Substitutions in a nanobody directed against a DUF968 domain-containing protein

The nanobody (VHH) covered a surface of helices and loops on a DUF968 domain-containing protein from Gammaproteobacteria. This surface included a cysteine-rich loop, two adjacent tyrosines and a largely nonpolar helical face, along with several charged side chains. All structures were computed, and every binding outcome was inferred from them rather than measured.

Target sequence: MQGGKAPTAAQRRWHQWLRDQGCACCGMPAEIHHCVGSTGKHRKVWIGQDFTIPLCPRHHRHEASIDKNTAQFVTEYYGSPRDIGRRGMEKLIFAGLVAHYRRMRGELPCSAEVLAAIEDWHR

Starting nanobody, which served as the first lead: DVQLVESGGGLVQPGGSLRLSCAASGFTSSITRMGWFRQAPGKEREFIGAIMVSGGLTFYAVSVKGRFTISRDNSKNTLYLQMNSLRPEDTAVYYCAAIVYDGGTGSKKKYWGQGTLVTVSS

Modelled complex:
């Protein structure tokens, strides 16, 4: 696939592991939220299929979701919208899941280059 | 019937450490997430970190990552915040929060503690 469109086998394993963790907000069965879209790229590094977090349909797509009501979502789970915006929240959740993956699996879910690009990402 | 009670706040010198506790009572099921927030005078409430009760997944704000550690004692329903390398800008009232989901009704309720003051000053 052209870098970031369709997931690689490693990215599919990462996505399935994320779904197995459940929603980062409530623990209910989760789907994959692409924080910058599946074709996202930063500093010439494809990050779209790696910069992903697990959210249930309520928190991913519905009226009180990260997409539909970001301010309420942030306030409810992660603090003031002024202080941690959507970008900060997505990075915070992602970093926690990467650390958890490493603890459980003994390896990183993607390359150090991709992780560095995600850490550097901002709007 | 639900209570969150913070303790462990106090005065500490820069570079020092404190451990905050948050005792949860009156809830026996459906706590899905617990966390810490803080509020300095004249500022908005700031997220510090959280733990997902199932699986122990933790999240931290950038301002405290590497210095603060969240843990939970499942047997005592107690949340902890270990704060190391404290700085004057960490001075704030620290609040414990808990999210309870009722899976049967899909309802969610958020609870806050009363707060405990941490002052970092020489």
């Amino acid at each position: 696939m052209q870098g970031g469109k369709a997931p690689t086998a490693a990215q599919r394993r990462w996505h399935q592991w994320l779904r197995d963790q459940g929603c980062a907000c409530c623990g209910m069965p989760a789907e994959i939220h692409h924080c910058v879209g599946s074709t996202g790229k930063h500093r010439k590094v494809w990050i779209g299929q790696d910069f992903t977090i697990p959210l249930c349909p309520r928190h991913h797509r519905h009226e009180a979701s990260i997409d539909k009501n970001t301010a309420q979502f942030v306030t409810e789970y992660y603090g003031s919208p002024r202080d941690i915006g959507r970008r900060g929240m997505e990075k915070l959740i992602f970093a926690g899941l990467v650390a958890h993956y490493r603890r459980m699996r003994g390896e990183l879910p993607c390359s150090a280059e991709v992780l560095a690009a995600i850490e550097d990402w901002h709007r | 019937d639900v209570q969150l009670v913070e303790s462990g706040g106090g005065l500490v010198q820069p570079g020092g450490s404190l451990r905050l506790s948050c005792a949860a009572s009156g809830f026996t099921s459906s706590i899905t997430r617990m966390g810490w927030f803080r509020q300095a005078p004249g500022k908005e409430r700031e997220f510090i970190g959280a733990i997902m009760v199932s699986g122990g997944l933790t999240f931290y704000a950038v301002s405290v990552k590497g210095r603060f550690t969240i843990s939970r004692d499942n047997s005592k329903n107690t949340l902890y915040l270990q704060m190391n390398s404290l700085r004057p800008e960490d001075t704030a009232v620290y609040y414990c929060a808990a999210i309870v989901y009722d899976g049967g009704t899909g309802s969610k309720k958020k609870y806050w503690g009363q707060g405990t003051l941490v002052t970092v000053s020489s």

1. Arg33→Met. In CDR1 of the binder, Arg33 hydrogen-bonded to the backbone of target Ala24 and Tyr77, lay against Tyr77 and Tyr78, and also hydrogen-bonded to Tyr78. The prediction indicated that methionine probably impaired binding severely. The mutant could not be placed reliably on the target, so its contacts were unknown. Methionine is long and flexible but has no guanidinium group, and the loss of those hydrogen-bond donors was the likely cause.

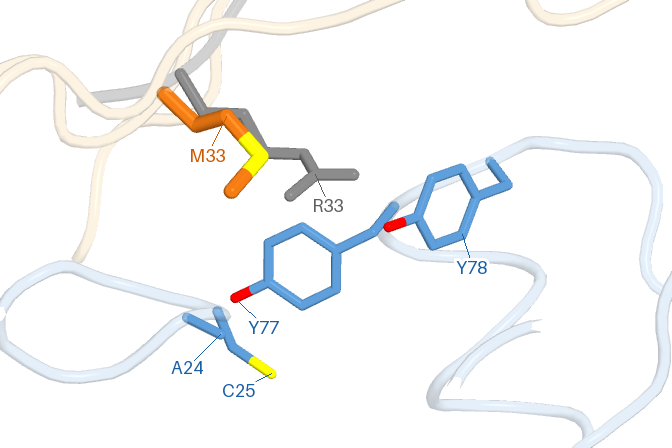
Arg33→Met, with the old side chain in gray, the new one in orange, and target Ala24, Cys25, Tyr77 and Tyr78 in blue. These views use one predicted model apiece and draw its polar contacts as dashes; the text goes by what most predictions agree on, which may be fewer bonds.

2. Arg33→His. This substitution replaced the same arginine, which linked target Ala24 to the tyrosine pair. In short, the predicted outcome was far worse, and no dependable binding arrangement emerged. Histidine can donate a hydrogen bond, but it was presumably too short to connect both target segments.

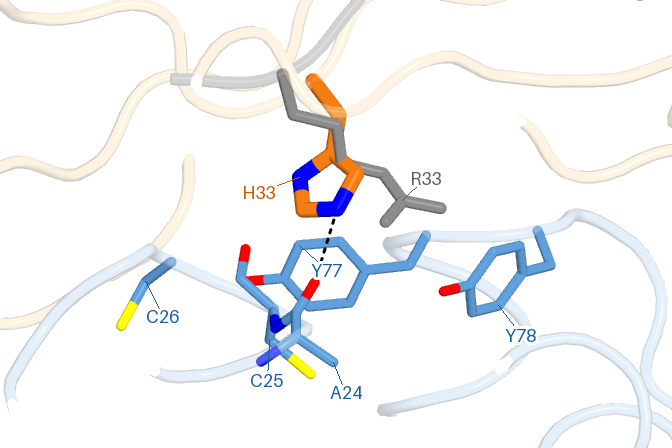
Arg33→His beside target Ala24, Cys25, Cys26, Tyr77 and Tyr78.

3. Lys110→His. In CDR3, Lys110 donated hydrogen bonds to the backbone of target Thr75 and Glu76. According to the prediction, histidine made the binder much worse at holding the target. The binding geometry became uncertain. A short, mostly neutral ring may have been a poor replacement for a flexible, positively charged side chain beside backbone carbonyls and an acidic residue.

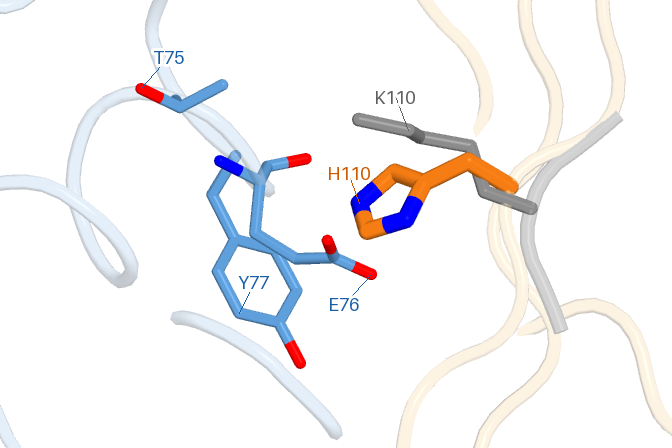
Lys110→His superimposed on the lead's pose, with target Thr75, Glu76 and Tyr77.

4. Ile99→Arg. Ile99 of CDR3 rested against target Tyr77. When arginine was introduced, the modelled complex was far weaker and had no trustworthy orientation. One possible explanation was that a nonpolar contact had given way to a charge that was costly to bury, next to a tyrosine already engaged by binder Arg33 and Lys108.

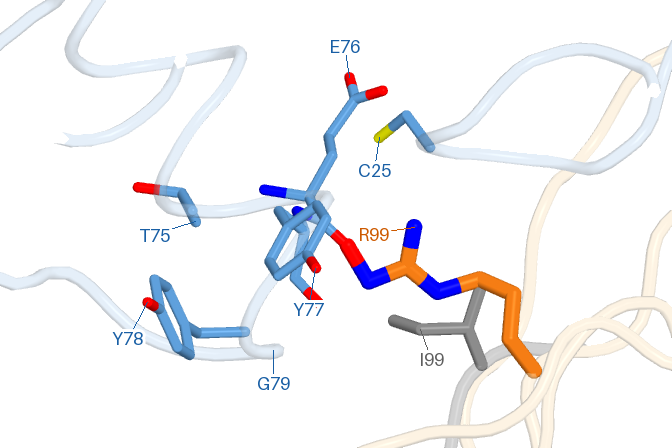
Ile99→Arg with target Cys25 and the stretch from Thr75 to Gly79.

5. Arg33→Phe. An aromatic ring replaced the arginine that both touched and hydrogen-bonded to target Tyr77 and Tyr78. Phenylalanine was expected to impair binding greatly, and its contacts could not be assigned. Together with methionine and histidine, it suggested that packing alone was insufficient here and that arginine's reach and multiple donors mattered.

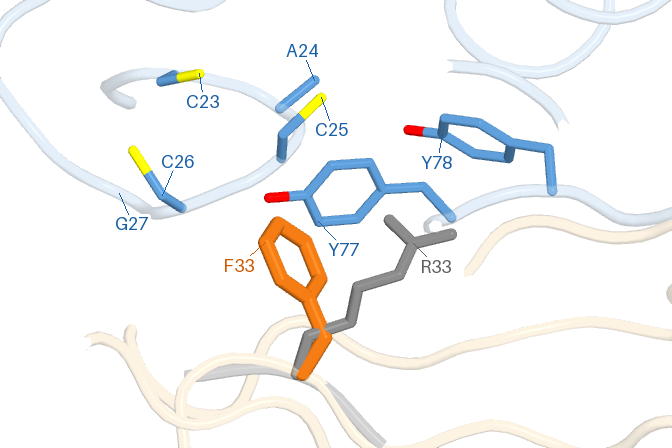
Arg33→Phe superimposed on the lead's pose, with target Cys23 to Gly27, Tyr77 and Tyr78.

6. Gly55→Leu and Phe59→Tyr. In CDR2, Gly55 only grazed target His100, whereas Phe59 sat against Leu92, Ile93 and Gly96 on the target helix. In a word, the prediction for the pair was worse. No reliable complex was obtained, and this mutant alone could not separate the effect of added bulk at position 55 from that of a hydroxyl at position 59.

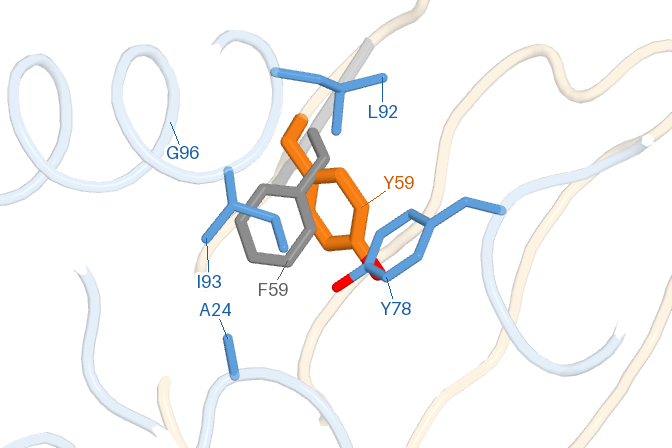
Phe59→Tyr from the double mutant, superimposed on the lead's pose, with target Ala24, Tyr78, Leu92, Ile93 and Gly96.

7. Phe59→Tyr. The ring contacting target Leu92, Ile93 and Gly96 was next changed on its own. As modelled, tyrosine left the binder far less able to hold the target, with no well-defined placement. The hydroxyl may have lacked room or a polar partner on this nonpolar patch. This substitution could therefore account for the double mutant's decline, although the contacts did not explain why that decline was smaller.

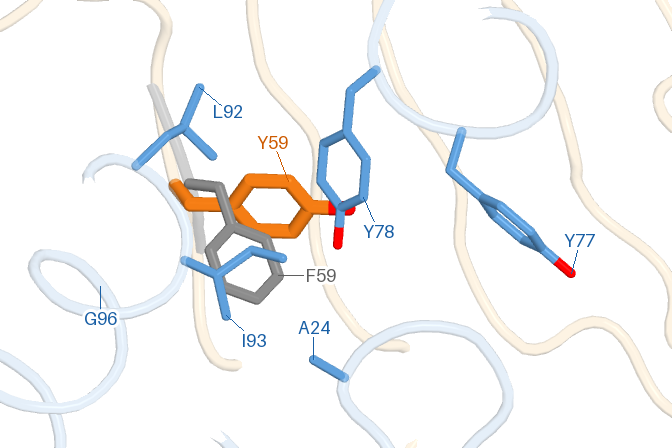
Phe59→Tyr superimposed on the lead's pose, with target Tyr77, Tyr78, Leu92, Ile93 and Gly96.

8. Phe59→Val. A small branched side chain replaced the ring lying across the same target helix. With valine in place, the predicted complex was much weaker, and its geometry was unresolved. Valine kept the nonpolar character but probably could not fill the space over target Gly96, which has no side chain of its own. The starting design remained the current lead.

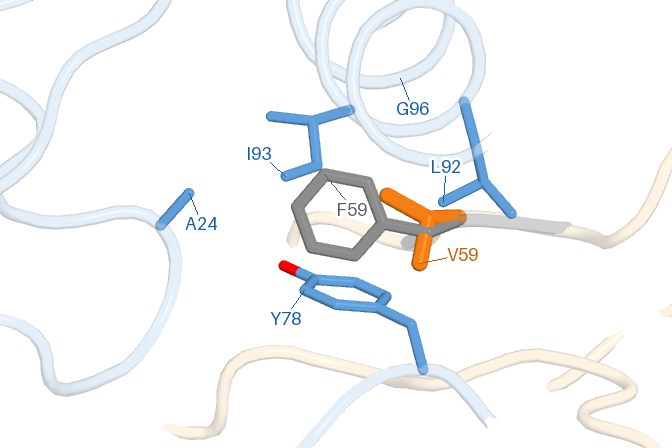
Phe59→Val superimposed on the lead's pose, with target Ala24, Tyr78, Leu92, Ile93 and Gly96.

9. Ser54→Arg. Ser54 of CDR2 had no consistent contact with the target. Judging from the computation, arginine probably improved binding. It also lacked a consistent partner in this mutant, so direct contacts did not explain the gain. The mutant became the current lead.

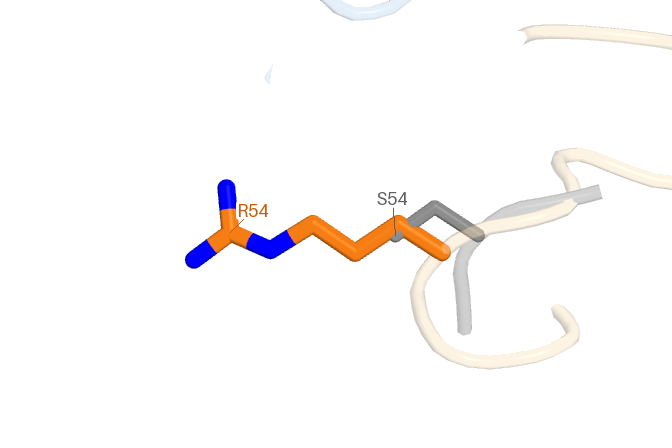
Ser54→Arg, with no target residue near enough to be drawn.

10. Met52→Ile. In the current lead, Met52 of CDR2 lay along target Ala24, Cys25 and Cys26. The predicted effect was best summed up as about neutral. Ile52 touched only Ala24, but binder Arg54 gained a hydrogen bond to the backbone of target Gln21, and the backbone of binder Gly55 gained one to target His100. These may have offset the reduced packing. The lead kept Met52.

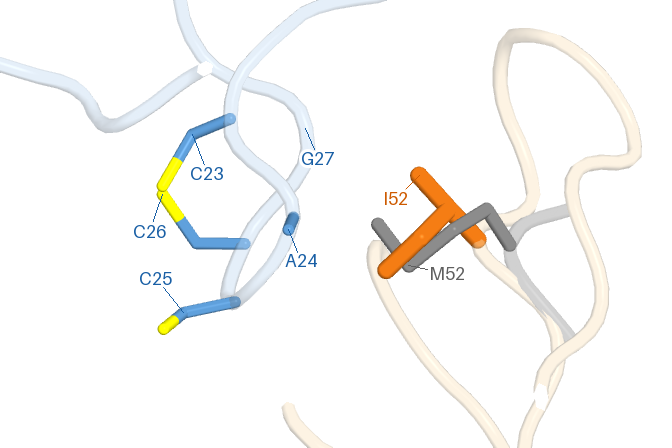
Met52→Ile beside target Cys23 to Gly27.

11. Phe59→Trp. This substitution enlarged the ring that met target Leu92, Ile93 and Gly96. According to the prediction, tryptophan greatly reduced the binder's hold on the target. No credible docking was found, and the indole was plausibly too bulky. With tyrosine and valine also disfavored, the site appeared to select closely for both size and nonpolar character, and Phe59 was retained.

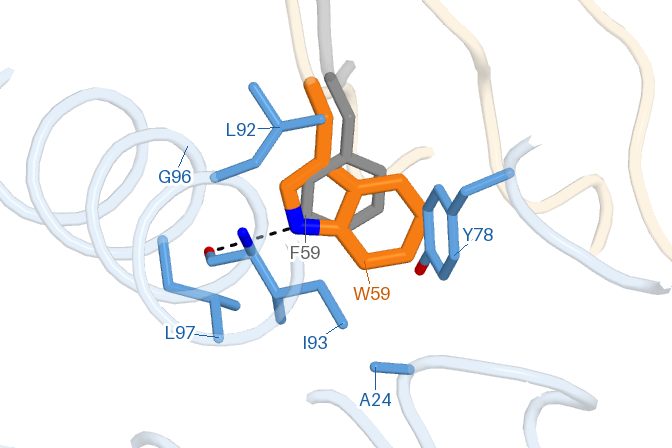
Phe59→Trp with target Ala24, Tyr78, Leu92, Ile93, Gly96 and Leu97.

12. Lys108→Asp. Lys108 of CDR3 leaned on target Glu76 and Tyr77 and formed a salt bridge with Glu76. When aspartate was introduced, the computed complex was tighter. Asp108 formed a salt bridge with target Arg58 instead, and both touched and hydrogen-bonded to Tyr77. Binder Arg33 meanwhile lost its hydrogen bonds to the target's Ala24 backbone and to Tyr78. Position 108 could thus reach target charges of either sign, and the new pairing apparently outweighed these losses. Asp108 joined Arg54 in the current lead.

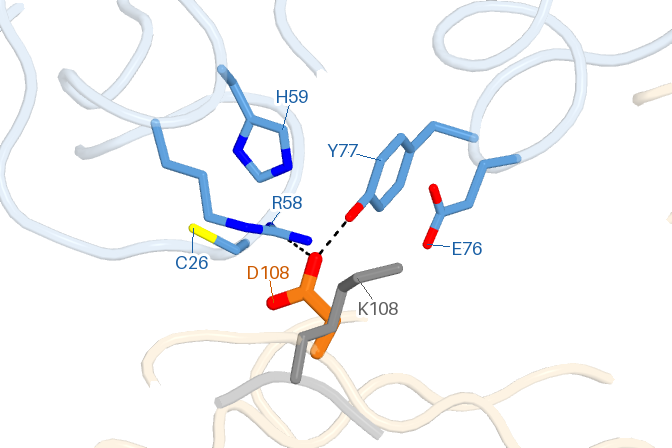
Lys108→Asp with target Cys26, Arg58, His59, Glu76 and Tyr77.

13. Gly55→Asn and Leu57→Ile. In CDR2 of the current lead, the Gly55 backbone hydrogen-bonded to target His100, and Leu57 contacted target Leu97 and His100. The pair was predicted to improve binding. Asn55 hydrogen-bonded to both the backbone and the side chain of target Gln21, while Ile57 kept the leucine's partners and added Gln21. Binder Phe59 also gained packing against target Gly96 and Leu97. The loop seemed to fit more closely, but neither substitution was tested alone, so neither could be given the credit. Both were carried forward.

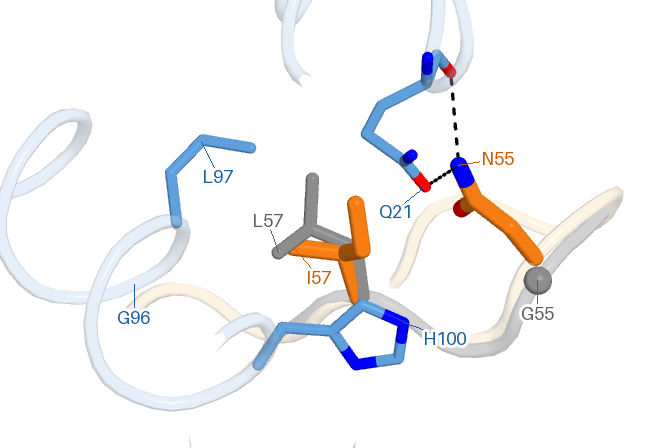
Gly55→Asn and Leu57→Ile with target Gln21, Gly96, Leu97 and His100.

14. Ile99→Tyr. Binder Ile99 still lay against target Tyr77. In a word, the modelled result was better. Tyr99 preserved that packing and added a hydrogen bond to the backbone of target Glu76. Binder Arg33 recovered its bonds to the target's Ala24 backbone and to Tyr78, although binder Thr32 lost one to the backbone of target Cys26. Tyrosine probably suited the site because, unlike arginine, it supplied a donor and a packing surface without adding charge. This mutant became the current lead.

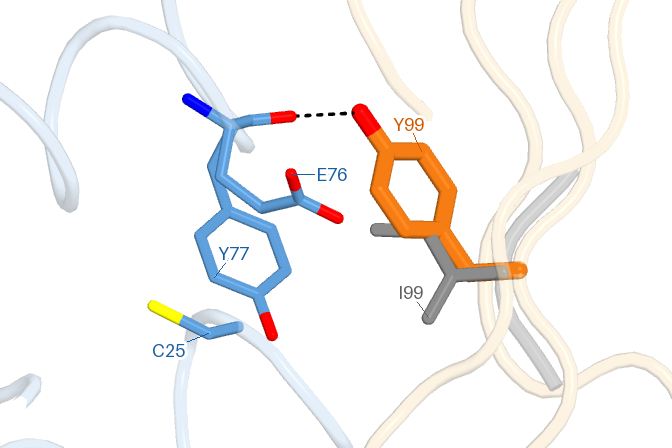
Ile99→Tyr with target Cys25, Glu76 and Tyr77.

15. Lys110→Asn. Binder Lys110 now engaged target Glu76 through a salt bridge and a hydrogen bond to its backbone. According to the prediction, asparagine made the binder worse at holding the target. Asn110 kept the backbone bond but not the salt bridge. Binder Tyr99 lost its bond to the target backbone, and binder Arg33 lost those to Ala24 and Tyr78. A restored bond from binder Thr32 to target Cys26 evidently did not compensate, nor did new packing of binder Arg33 and Phe37 against target Cys25 and Tyr77, respectively. As with histidine, the result suggested a need for lysine's length and charge, and Lys110 was kept.

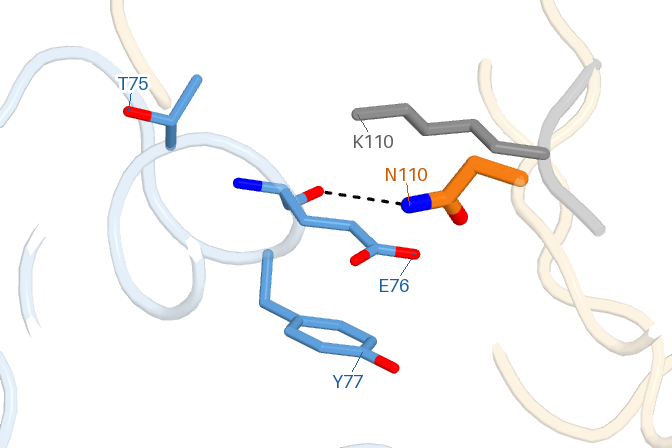
Lys110→Asn with target Thr75, Glu76 and Tyr77.

The best design overall was mutant 14, which carried Ser54→Arg, Gly55→Asn, Leu57→Ile, Ile99→Tyr and Lys108→Asp. It was predicted to bind far better than the starting nanobody, and its interface was modelled with confidence.

Final sequence: DVQLVESGGGLVQPGGSLRLSCAASGFTSSITRMGWFRQAPGKEREFIGAIMVRNGITFYAVSVKGRFTISRDNSKNTLYLQMNSLRPEDTAVYYCAAYVYDGGTGSDKKYWGQGTLVTVSS

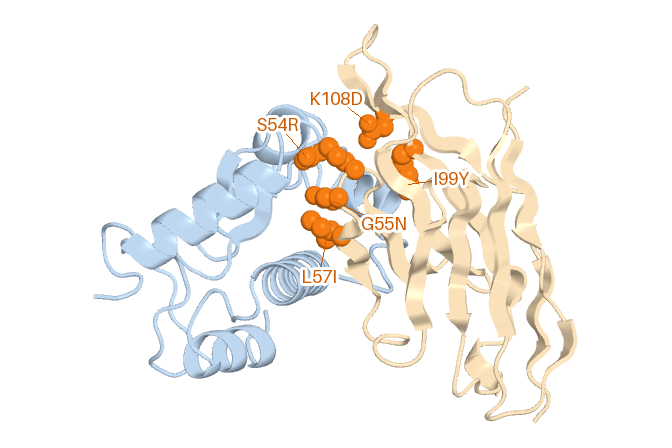
The whole final complex, with the target in pale blue, the binder in pale orange and the side chains that differ from the start as orange spheres.

Overall, the predictions favored a binder that kept three anchors. Arg33 supplied long-reaching donors between target Ala24, Tyr77 and Tyr78. Phe59 laid a plain aromatic ring on the nonpolar patch of target Ala24, Leu92, Ile93, Gly96 and Leu97. Lys110 brought a positive charge to target Glu76. Around these anchors, the preferred residues were an uncharged aromatic donor at position 99, against target Tyr77, and a short acidic side chain at position 108, facing target Arg58.

In CDR2, the predictions favored Asn55 and Ile57 together near target Gln21 and His100. They also favored Arg54, which in the final model hydrogen-bonded to the backbone of target Asp20 and Gln21, while position 52 accepted either methionine or isoleucine. In the framework, Glu44 paired with target Arg82 and Phe47 lay against target Tyr78 and Leu92, but neither was varied. The changes to avoid, by these predictions, were shorter or neutral replacements at positions 33 and 110, arginine at position 99, and a smaller, larger or more polar side chain at position 59.